User: The target is a ricin B lectin domain-containing protein from Blattodea.

Target sequence: MAFYIQSVDNGLYLDVRGENEAAGIDVIVYDFHGKKNQQWRYNNGMIFSKLNNLVIDVDSDNRIVMVEPSETSKQKWYFDDDFTIRNEDGLVLDVQKGSKKAGTQVIAFKKHGEPNQKFRIVPINKVK

Starting nanobody, numbered sequentially: QVQLQESGGGLVQAGGSLRLSCTTSGFIGGNDLISWFRQAPGEEREFVGAITWSGGYTDYADSVKGRFTISRDNAKNTFYLQMNSLKTEDTAVYYCARFWISRATGFTEVWGQGTQVTVSS

Here is the predicted structure of the unmutated complex.
């Protein structure tokens, strides 16, 4: 089953920039359009894009990027009941502070629990 | 396994109130979300509102904000949709749905069979 991931803070959706299928492409938040680069699957702890078979990972600059699945601690994520999405290193998905703009970067950051670290899961059939 | 049963639908006059119930299985974890949707004849199914299993987060469609409230019964596996100030455009079949994320099954959804709400002028 596929789903959308929506920022609680700004209402924007987790998005693979530009529908780009290449490894290393960054993840942003963007206005809803429902295409495959906003659709996600969750399997074996990894968050797969429906665009391709790449998974959410963290690069050396703490940016959220799409890479080949390798089951590392940076690729294994938990959806916690406080709406944070936390990897096995303890970092959470974070919309860079203060921005409500489409195209804003998603990073991995120390958990603080502010709204820019909170995401809700949206069933595909919820949004039209 | 996981099942949902809606009840409480019926005929009500505009301006009136109605409470729907959704009885389900116990807590699953994994962003366990109870949601209400509705579908009028010839229309696509539309989101009404959602509540987390814990009750700590609720969300509502703009068309129902201030009129509808989702709550849970702490003693039972039951969730409610309280519908106040009903309008004829609220006429629809109302569905309870449950969504969760599990490492074993991924993102999962289950739907009830629906209960009819008819609002007369």
């Amino acid at each position: 089953m596929a789903f959308y991931i929506q920022s609680v803070d700004n209402g924007l959706y987790l998005d693979v920039r530009g529908e780009n299928e290449a490894a290393g492409i960054d993840v942003i938040v963007y206005d809803f359009h429902g295409k495959k680069n906003q659709q996600w699957r969750y399997n074996n702890g990894m968050i797969f894009s429906k665009l391709n078979n790449l998974v959410i990972d963290v690069d050396s600059d703490n940016r959220i990027v799409m890479v080949e699945p390798s089951e590392t601690s940076k690729q294994k994520w938990y959806f916690d009941d406080d709406f944070t999405i936390r990897n096995e290193d303890g970092l959470v998905l974070d919309v860079q502070k203060g921005s409500k703009k489409a195209g804003t970067q998603v990073i991995a950051f120390k958990k603080h629990g502010e709204p820019n670290q909170k995401f809700r899961i949206v069933p595909i059939n919820k949004v039209k | 396994q996981v099942q949902l049963q809606e009840s409480g639908g019926g005929l009500v006059q505009a301006g009136g109130s109605l409470r729907l119930s959704c009885t389900t299985s116990g807590f699953i974890g994994g962003n366990d979300l109870i949601s209400w949707f509705r579908q009028a004849p010839g229309e696509e199914r539309e989101f009404v509102g959602a509540i987390t299993w814990s009750g700590g987060y609720t969300d509502y469609a703009d068309s129902v904000k201030g009129r509808f409230t989702i709550s849970r019964d702490n003693a039972k596996n039951t969730f409610y949709l309280q519908m106040n100030s009903l309008k004829t455009e609220d006429t629809a079949v109302y569905y309870c749905a449950r969504f969760w994320i599990s490492r074993a099954t991924g993102f999962t959804e289950v739907w009830g069979q629906g209960t009819q709400v008819t609002v007369s002028s």

Expert: All structures and binding outcomes here are computed predictions, not measurements.

User: Binder T52 and Y57 both touch target F83, and Y57 also hydrogen-bonds to target R120. What do T52E and Y57F do?

Expert: The modelled interaction is about unchanged, so the start remains the running best. E52 keeps F83 and forms a salt bridge with R120, while F57 touches R120 but loses the hydrogen bond and F83. Gain and loss may cancel.

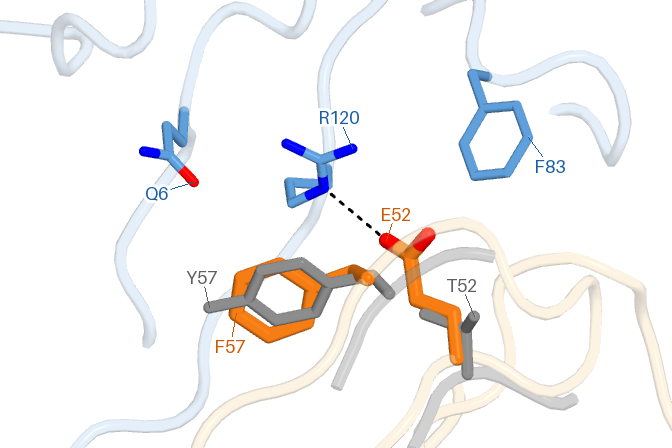
T52E and Y57F near target F83 and R120, with old side chains gray, new ones orange and target residues blue. Only one of the repeated predictions is pictured each time, with dashes for its possible hydrogen bonds; the text follows the consensus of the predictions, so the two can differ.

User: What about T52F, S102F and R103D? T52 meets target F83, S102 grazes target Y42, and R103 lies against target Y42, G45 and Y78, pairing with E88.

Expert: The calculation strongly disfavors this variant and finds no reliable placement for it. An aspartate facing E88 could turn attraction into repulsion, though either new ring might also interfere.

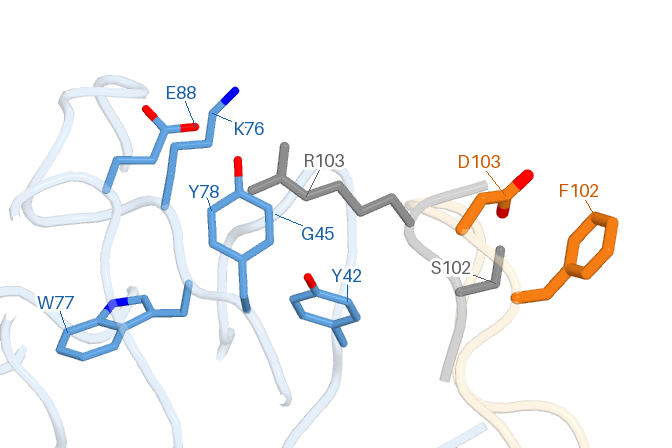
R103D and S102F on the earlier pose, near target Y42, Y78 and E88.

User: And F99Y with G106E? F99 rests on target P123, and G106 just brushes target Y42.

Expert: Binding is much less likely, by the model, and the arrangement is uncertain. Both replacements add polar groups near largely nonpolar side chains, which may be costly.

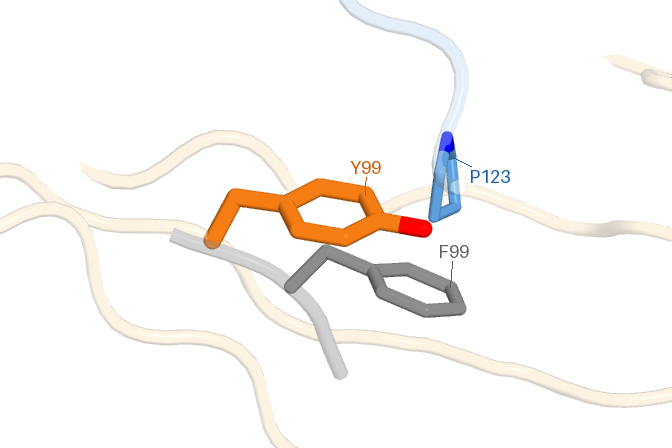
F99Y beside target P123.

User: N31 lightly touches target F79, D80, D81, F83 and I121, while F107 covers target M1, F3, I121 and P123. How do N31R and F107I fare?

Expert: They come out behind in the prediction. R31 hydrogen-bonds to the D80 backbone, but I107 gives up M1 and P123 while gaining target Y42. The binder shifts, and its I101 leaves F3. Lost hydrophobic coverage may outweigh the new bond.

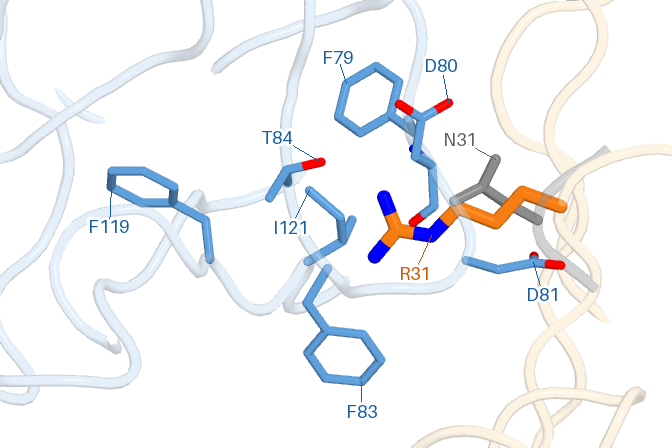
N31R near target F79, D80 and F83.

User: Suppose F107I, on that same patch, comes with L33F, where leucine barely reaches target I121?

Expert: The modelled interaction gets weaker. F33 finds no stable partner, I107 loses target P123, and binder I101 again leaves target F3. The shifted binder gains contacts with target D81 and R120, apparently too little compensation.

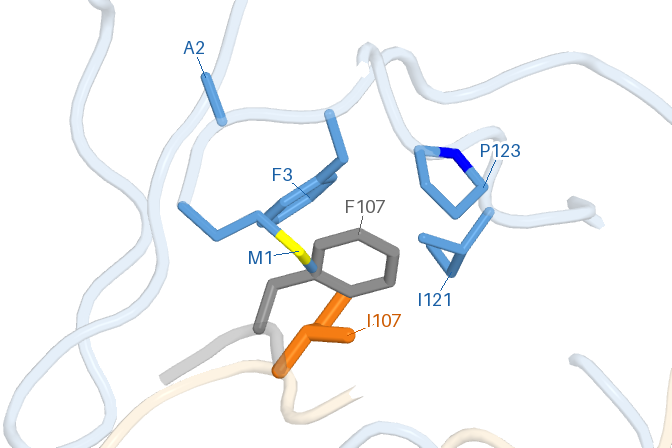
F107I among target M1, F3, I121 and P123.

User: I101 sits against target F3, Y42 and F79, and N31 skims the region around target D80 and D81. What happens with N31D and I101L?

Expert: This is expected to be a weaker binder, with no dependable pose. D31 might be repelled by those aspartates, and leucine's branching might fit differently, but the effects cannot be separated.

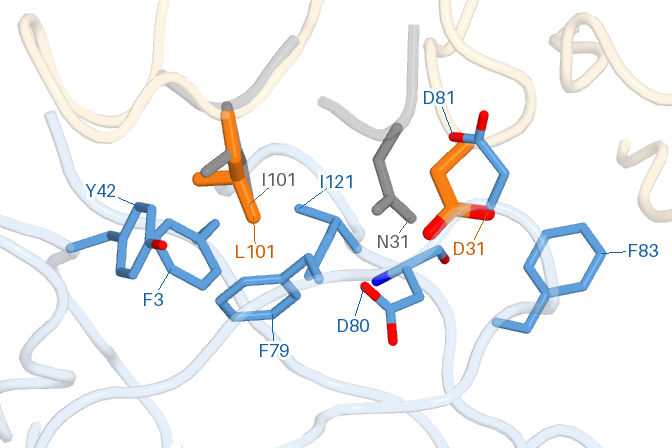
I101L and N31D near target F3, Y42, F79, D80 and D81.

User: What of F99L, F107L and E109A? F99 touches target P123, F107 spans target M1, F3, I121 and P123, and E109 touches M1.

Expert: The calculation favors this variant, which becomes the running best. Both leucines keep the old partners, and A109 adds P123. The pose shifts, bringing framework F37 onto target V122 and P123, and framework F47 onto target R120, although binder I101 leaves F3. Smaller side chains may let the framework settle closer.

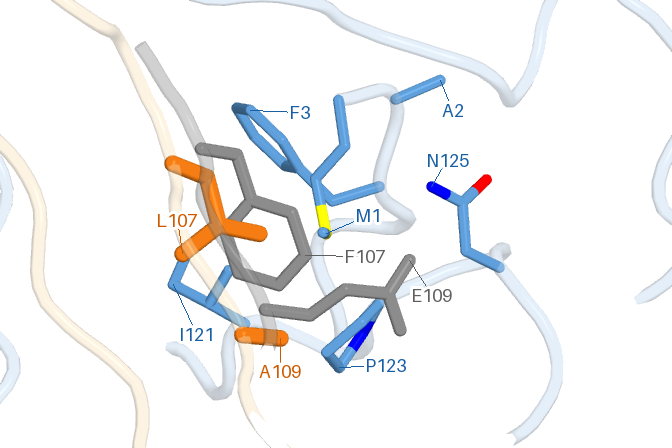
F107L and E109A near target M1, F3, I121 and P123.

User: From there, what about S102M and L107F? S102 grazes target Y42, and L107 covers target M1, F3, I121 and P123.

Expert: The pair falls far behind in the prediction. The binder docks differently, with M102 on target F83 and F107 retaining only M1 and I121, suggesting that the earlier loop fit is disrupted.

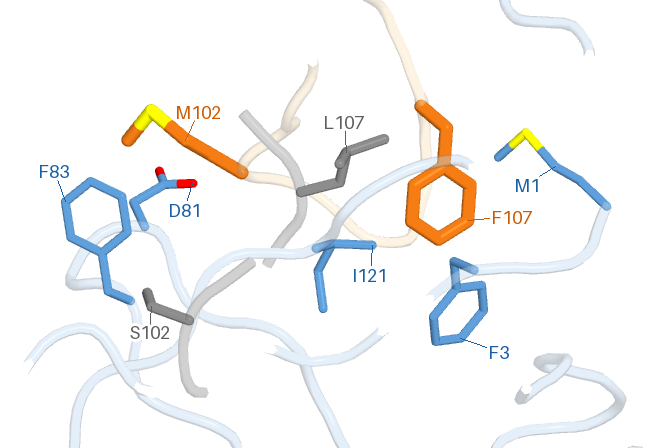
L107F and S102M with target M1, F83 and I121.

User: N31 now brushes target F79, D80 and D81, and L99 rests on target P123. How do N31R and L99F compare?

Expert: Predicted binding weakens. R31 hydrogen-bonds to the target backbone at D80, F83, T84 and F119. F99 keeps P123, but binder F37 and A109 lose it, so the larger ring may crowd out its neighbors.

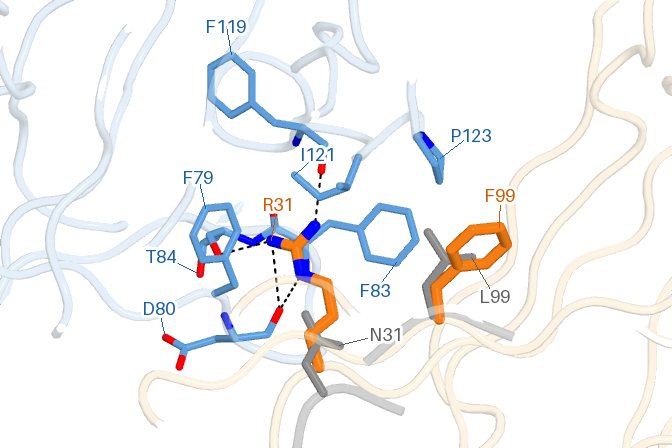
N31R and L99F near target D80, F83, F119 and P123.

User: And L107F alone, where leucine meets target M1, F3, I121 and P123?

Expert: The modelled interaction gets stronger, giving a new running best. F107 keeps those partners and, as the pose shifts, adds a backbone-to-backbone hydrogen bond with M1. The ring probably fills this hydrophobic patch better. This implicates S102M in the earlier setback, and suggests the triple replacement owed its gain to F99L, E109A or both.

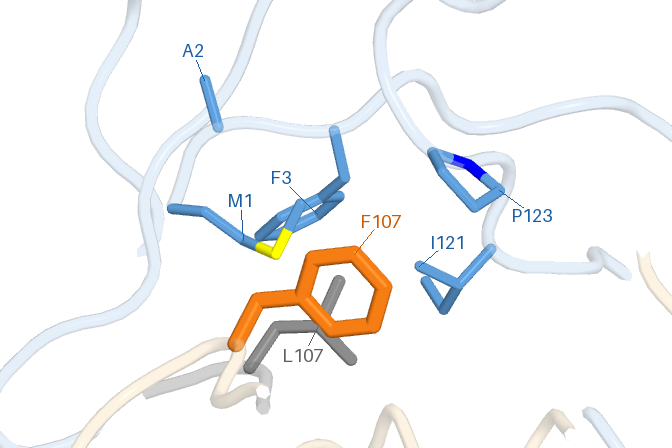
L107F against target M1, F3, I121 and P123.

User: R103 hydrogen-bonds to target Y42 and the W77 backbone and pairs with E88. G106 grazes Y42, and A109 grazes target M1. What do R103W, G106L and A109F give?

Expert: A much weaker binder is expected. In a different pose, W103 lies on target F3, Y42, F79 and I121, L106 meets target M1 and P123, and F109 has no lasting contact. The added hydrophobic bulk seemingly cannot replace arginine's polar network.

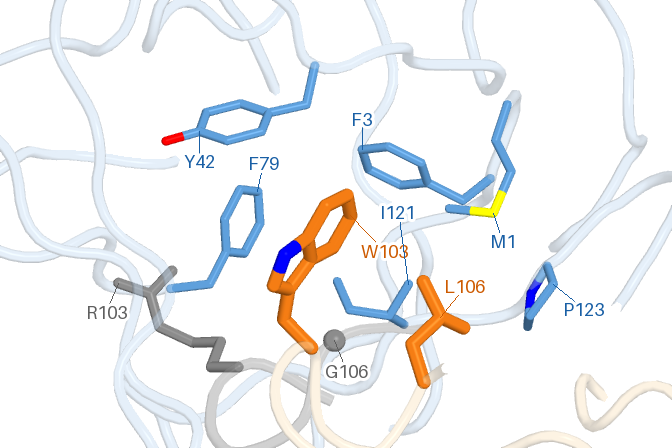
R103W and G106L near target M1, F3, Y42, F79 and P123.

User: How about I101L and A109L? I101 contacts target F3, Y42 and F79, while A109 hardly reaches target M1.

Expert: The calculation heavily disfavors them. L101 adds target I121, and L109 lies on target M1 and P123. In the shifted pose, binder L33 loses P123 and binder N31 swaps partners. These contacts do not explain so large a drop.

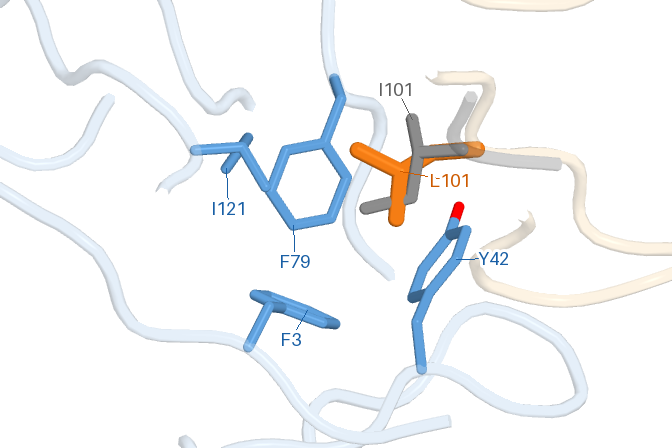
I101L among target F3, Y42, F79 and I121.

User: What follows from S102Y, R103M and F107W? S102 brushes target Y42, R103 bonds to target Y42, W77 and E88, and F107 covers the patch around target M1.

Expert: By the model, this variant is far less likely to bind, and no trustworthy pose emerges. Methionine cannot make the salt bridge, and the bigger side chains at 102 and 107 may not fit.

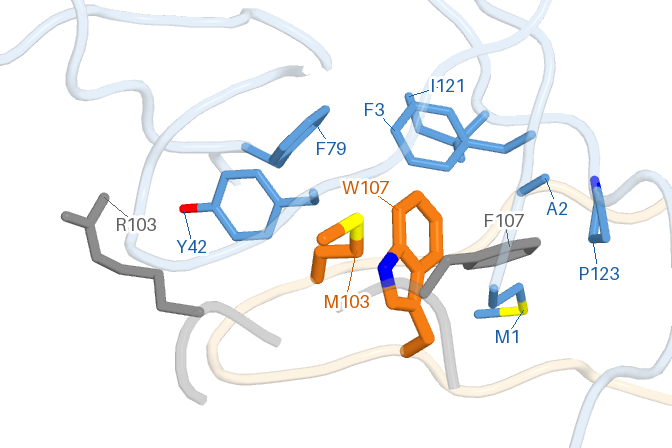
F107W and R103M with target M1, F3, Y42 and P123.

User: L33 now touches target P123, and I101 meets target F3, Y42 and F79. What about L33R with I101F?

Expert: This comes out ahead in the prediction and becomes the running best. R33 lies on target F83 and hydrogen-bonds to the backbone of target F119. F101 keeps its partners and adds target I121, while framework F37 and F47 meet target V122, P123 and R120. A phenyl ring plausibly suits the aromatic cluster, though either replacement could drive the gain.

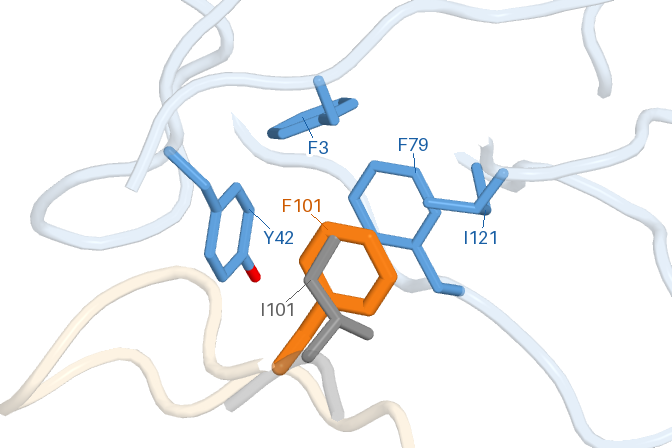
I101F among target F3, Y42, F79 and I121.

User: And D32R, W53A and F107Y? D32 skims target D81, W53's backbone hydrogen-bonds to it, and F107 covers target M1, F3, I121 and P123.

Expert: The modelled interaction weakens. Neither R32 nor A53 holds a steady contact, while Y107 keeps the same partners. Binder R103 also loses a backbone bond to target N44. The lost bonds, or a hydroxyl on a nonpolar patch, could be responsible.

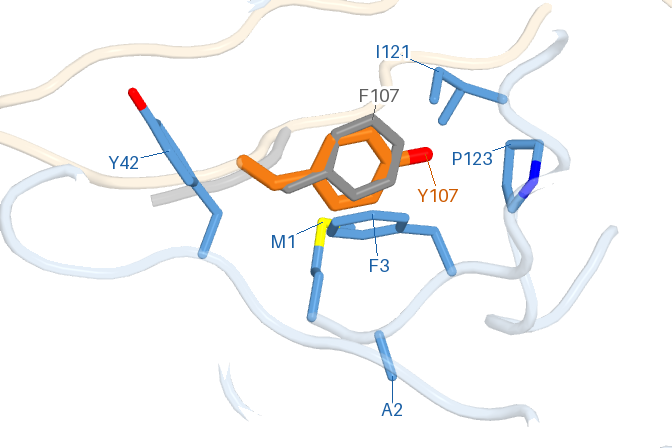
F107Y beside target M1, F3, I121 and P123.

User: F101 nestles among target F3, Y42, F79 and I121. What does F101Y do?

Expert: It is disfavored by the calculation. Y101 loses F3 while keeping the others. Only a hydroxyl is added, so this hydrophobic site probably accommodates a polar tip poorly.

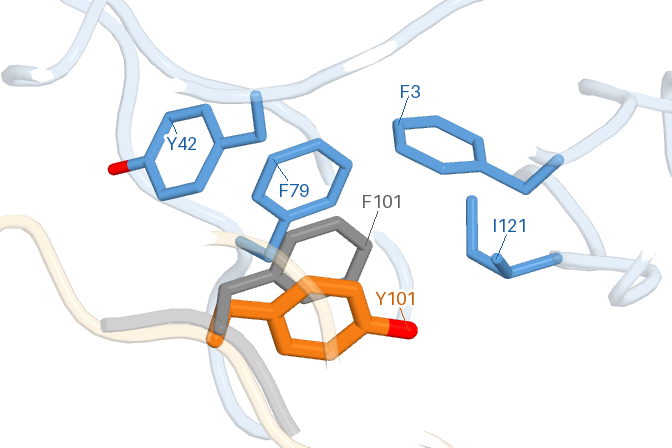
F101Y among target F3, Y42, F79 and I121.

User: With F101 in that cluster and F107 on target M1, F3, I121 and P123, how do F101I and F107L fare?

Expert: They trail the running best in the prediction. I101 loses F3, while L107 keeps its partners. Smaller aliphatic side chains likely fill these surfaces less fully, consistent with the isolated comparison at 107.

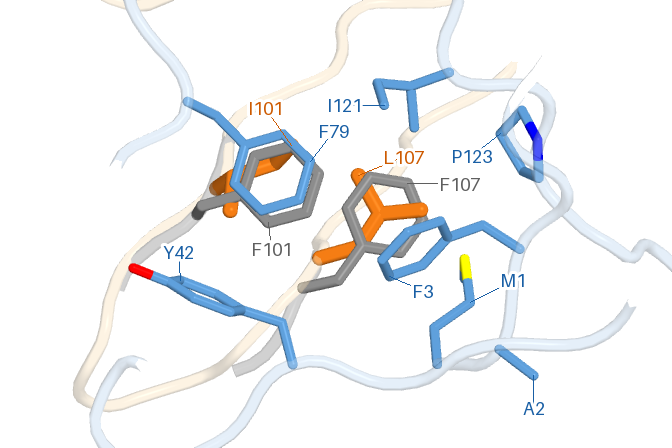
F107L and F101I near target M1, F3, Y42, F79 and I121.

User: Which design is best overall, and what does this target want?

Expert: The best carries L33R, F99L, I101F and E109A. Its interface is confidently modelled, and it is expected to be a far stronger binder than the start.

Its sequence: QVQLQESGGGLVQAGGSLRLSCTTSGFIGGNDRISWFRQAPGEEREFVGAITWSGGYTDYADSVKGRFTISRDNAKNTFYLQMNSLKTEDTAVYYCARLWFSRATGFTAVWGQGTQVTVSS

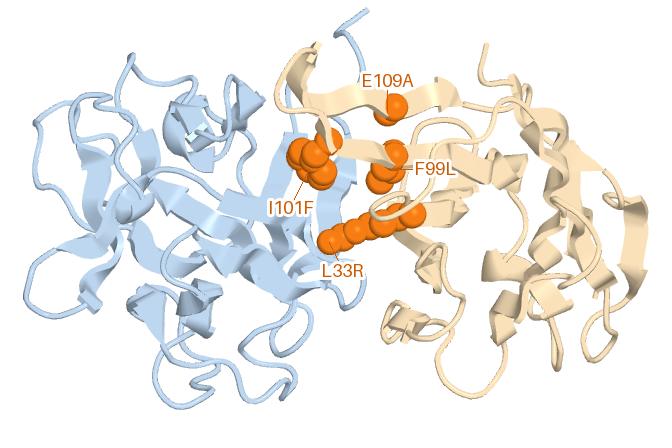
The whole complex, with the target pale blue, the binder pale orange and the replaced side chains as orange spheres.

The predictions favor phenylalanine at binder 101 and 107, together covering target M1, F3, Y42, F79, I121 and P123. Nearby, they favor the compact combination of L99 and A109, which may leave room for the framework to reach target V122 and P123.

Polar contacts surround this core. Binder R103 pairs with target E88 and bonds to nearby backbone, binder R33 bonds to the target's F119 backbone, binder W53 and S54 engage target D81, and binder D59 pairs with target R120.

The calculation disfavors tyrosine at 101 and methionine at 102. Every variant that enlarges binder S102 or G106, or replaces R103, falls far behind in the prediction, though each carries other replacements too. Extra contacts alone are a poor guide, since both N31R variants gain hydrogen bonds and are still predicted to bind more weakly.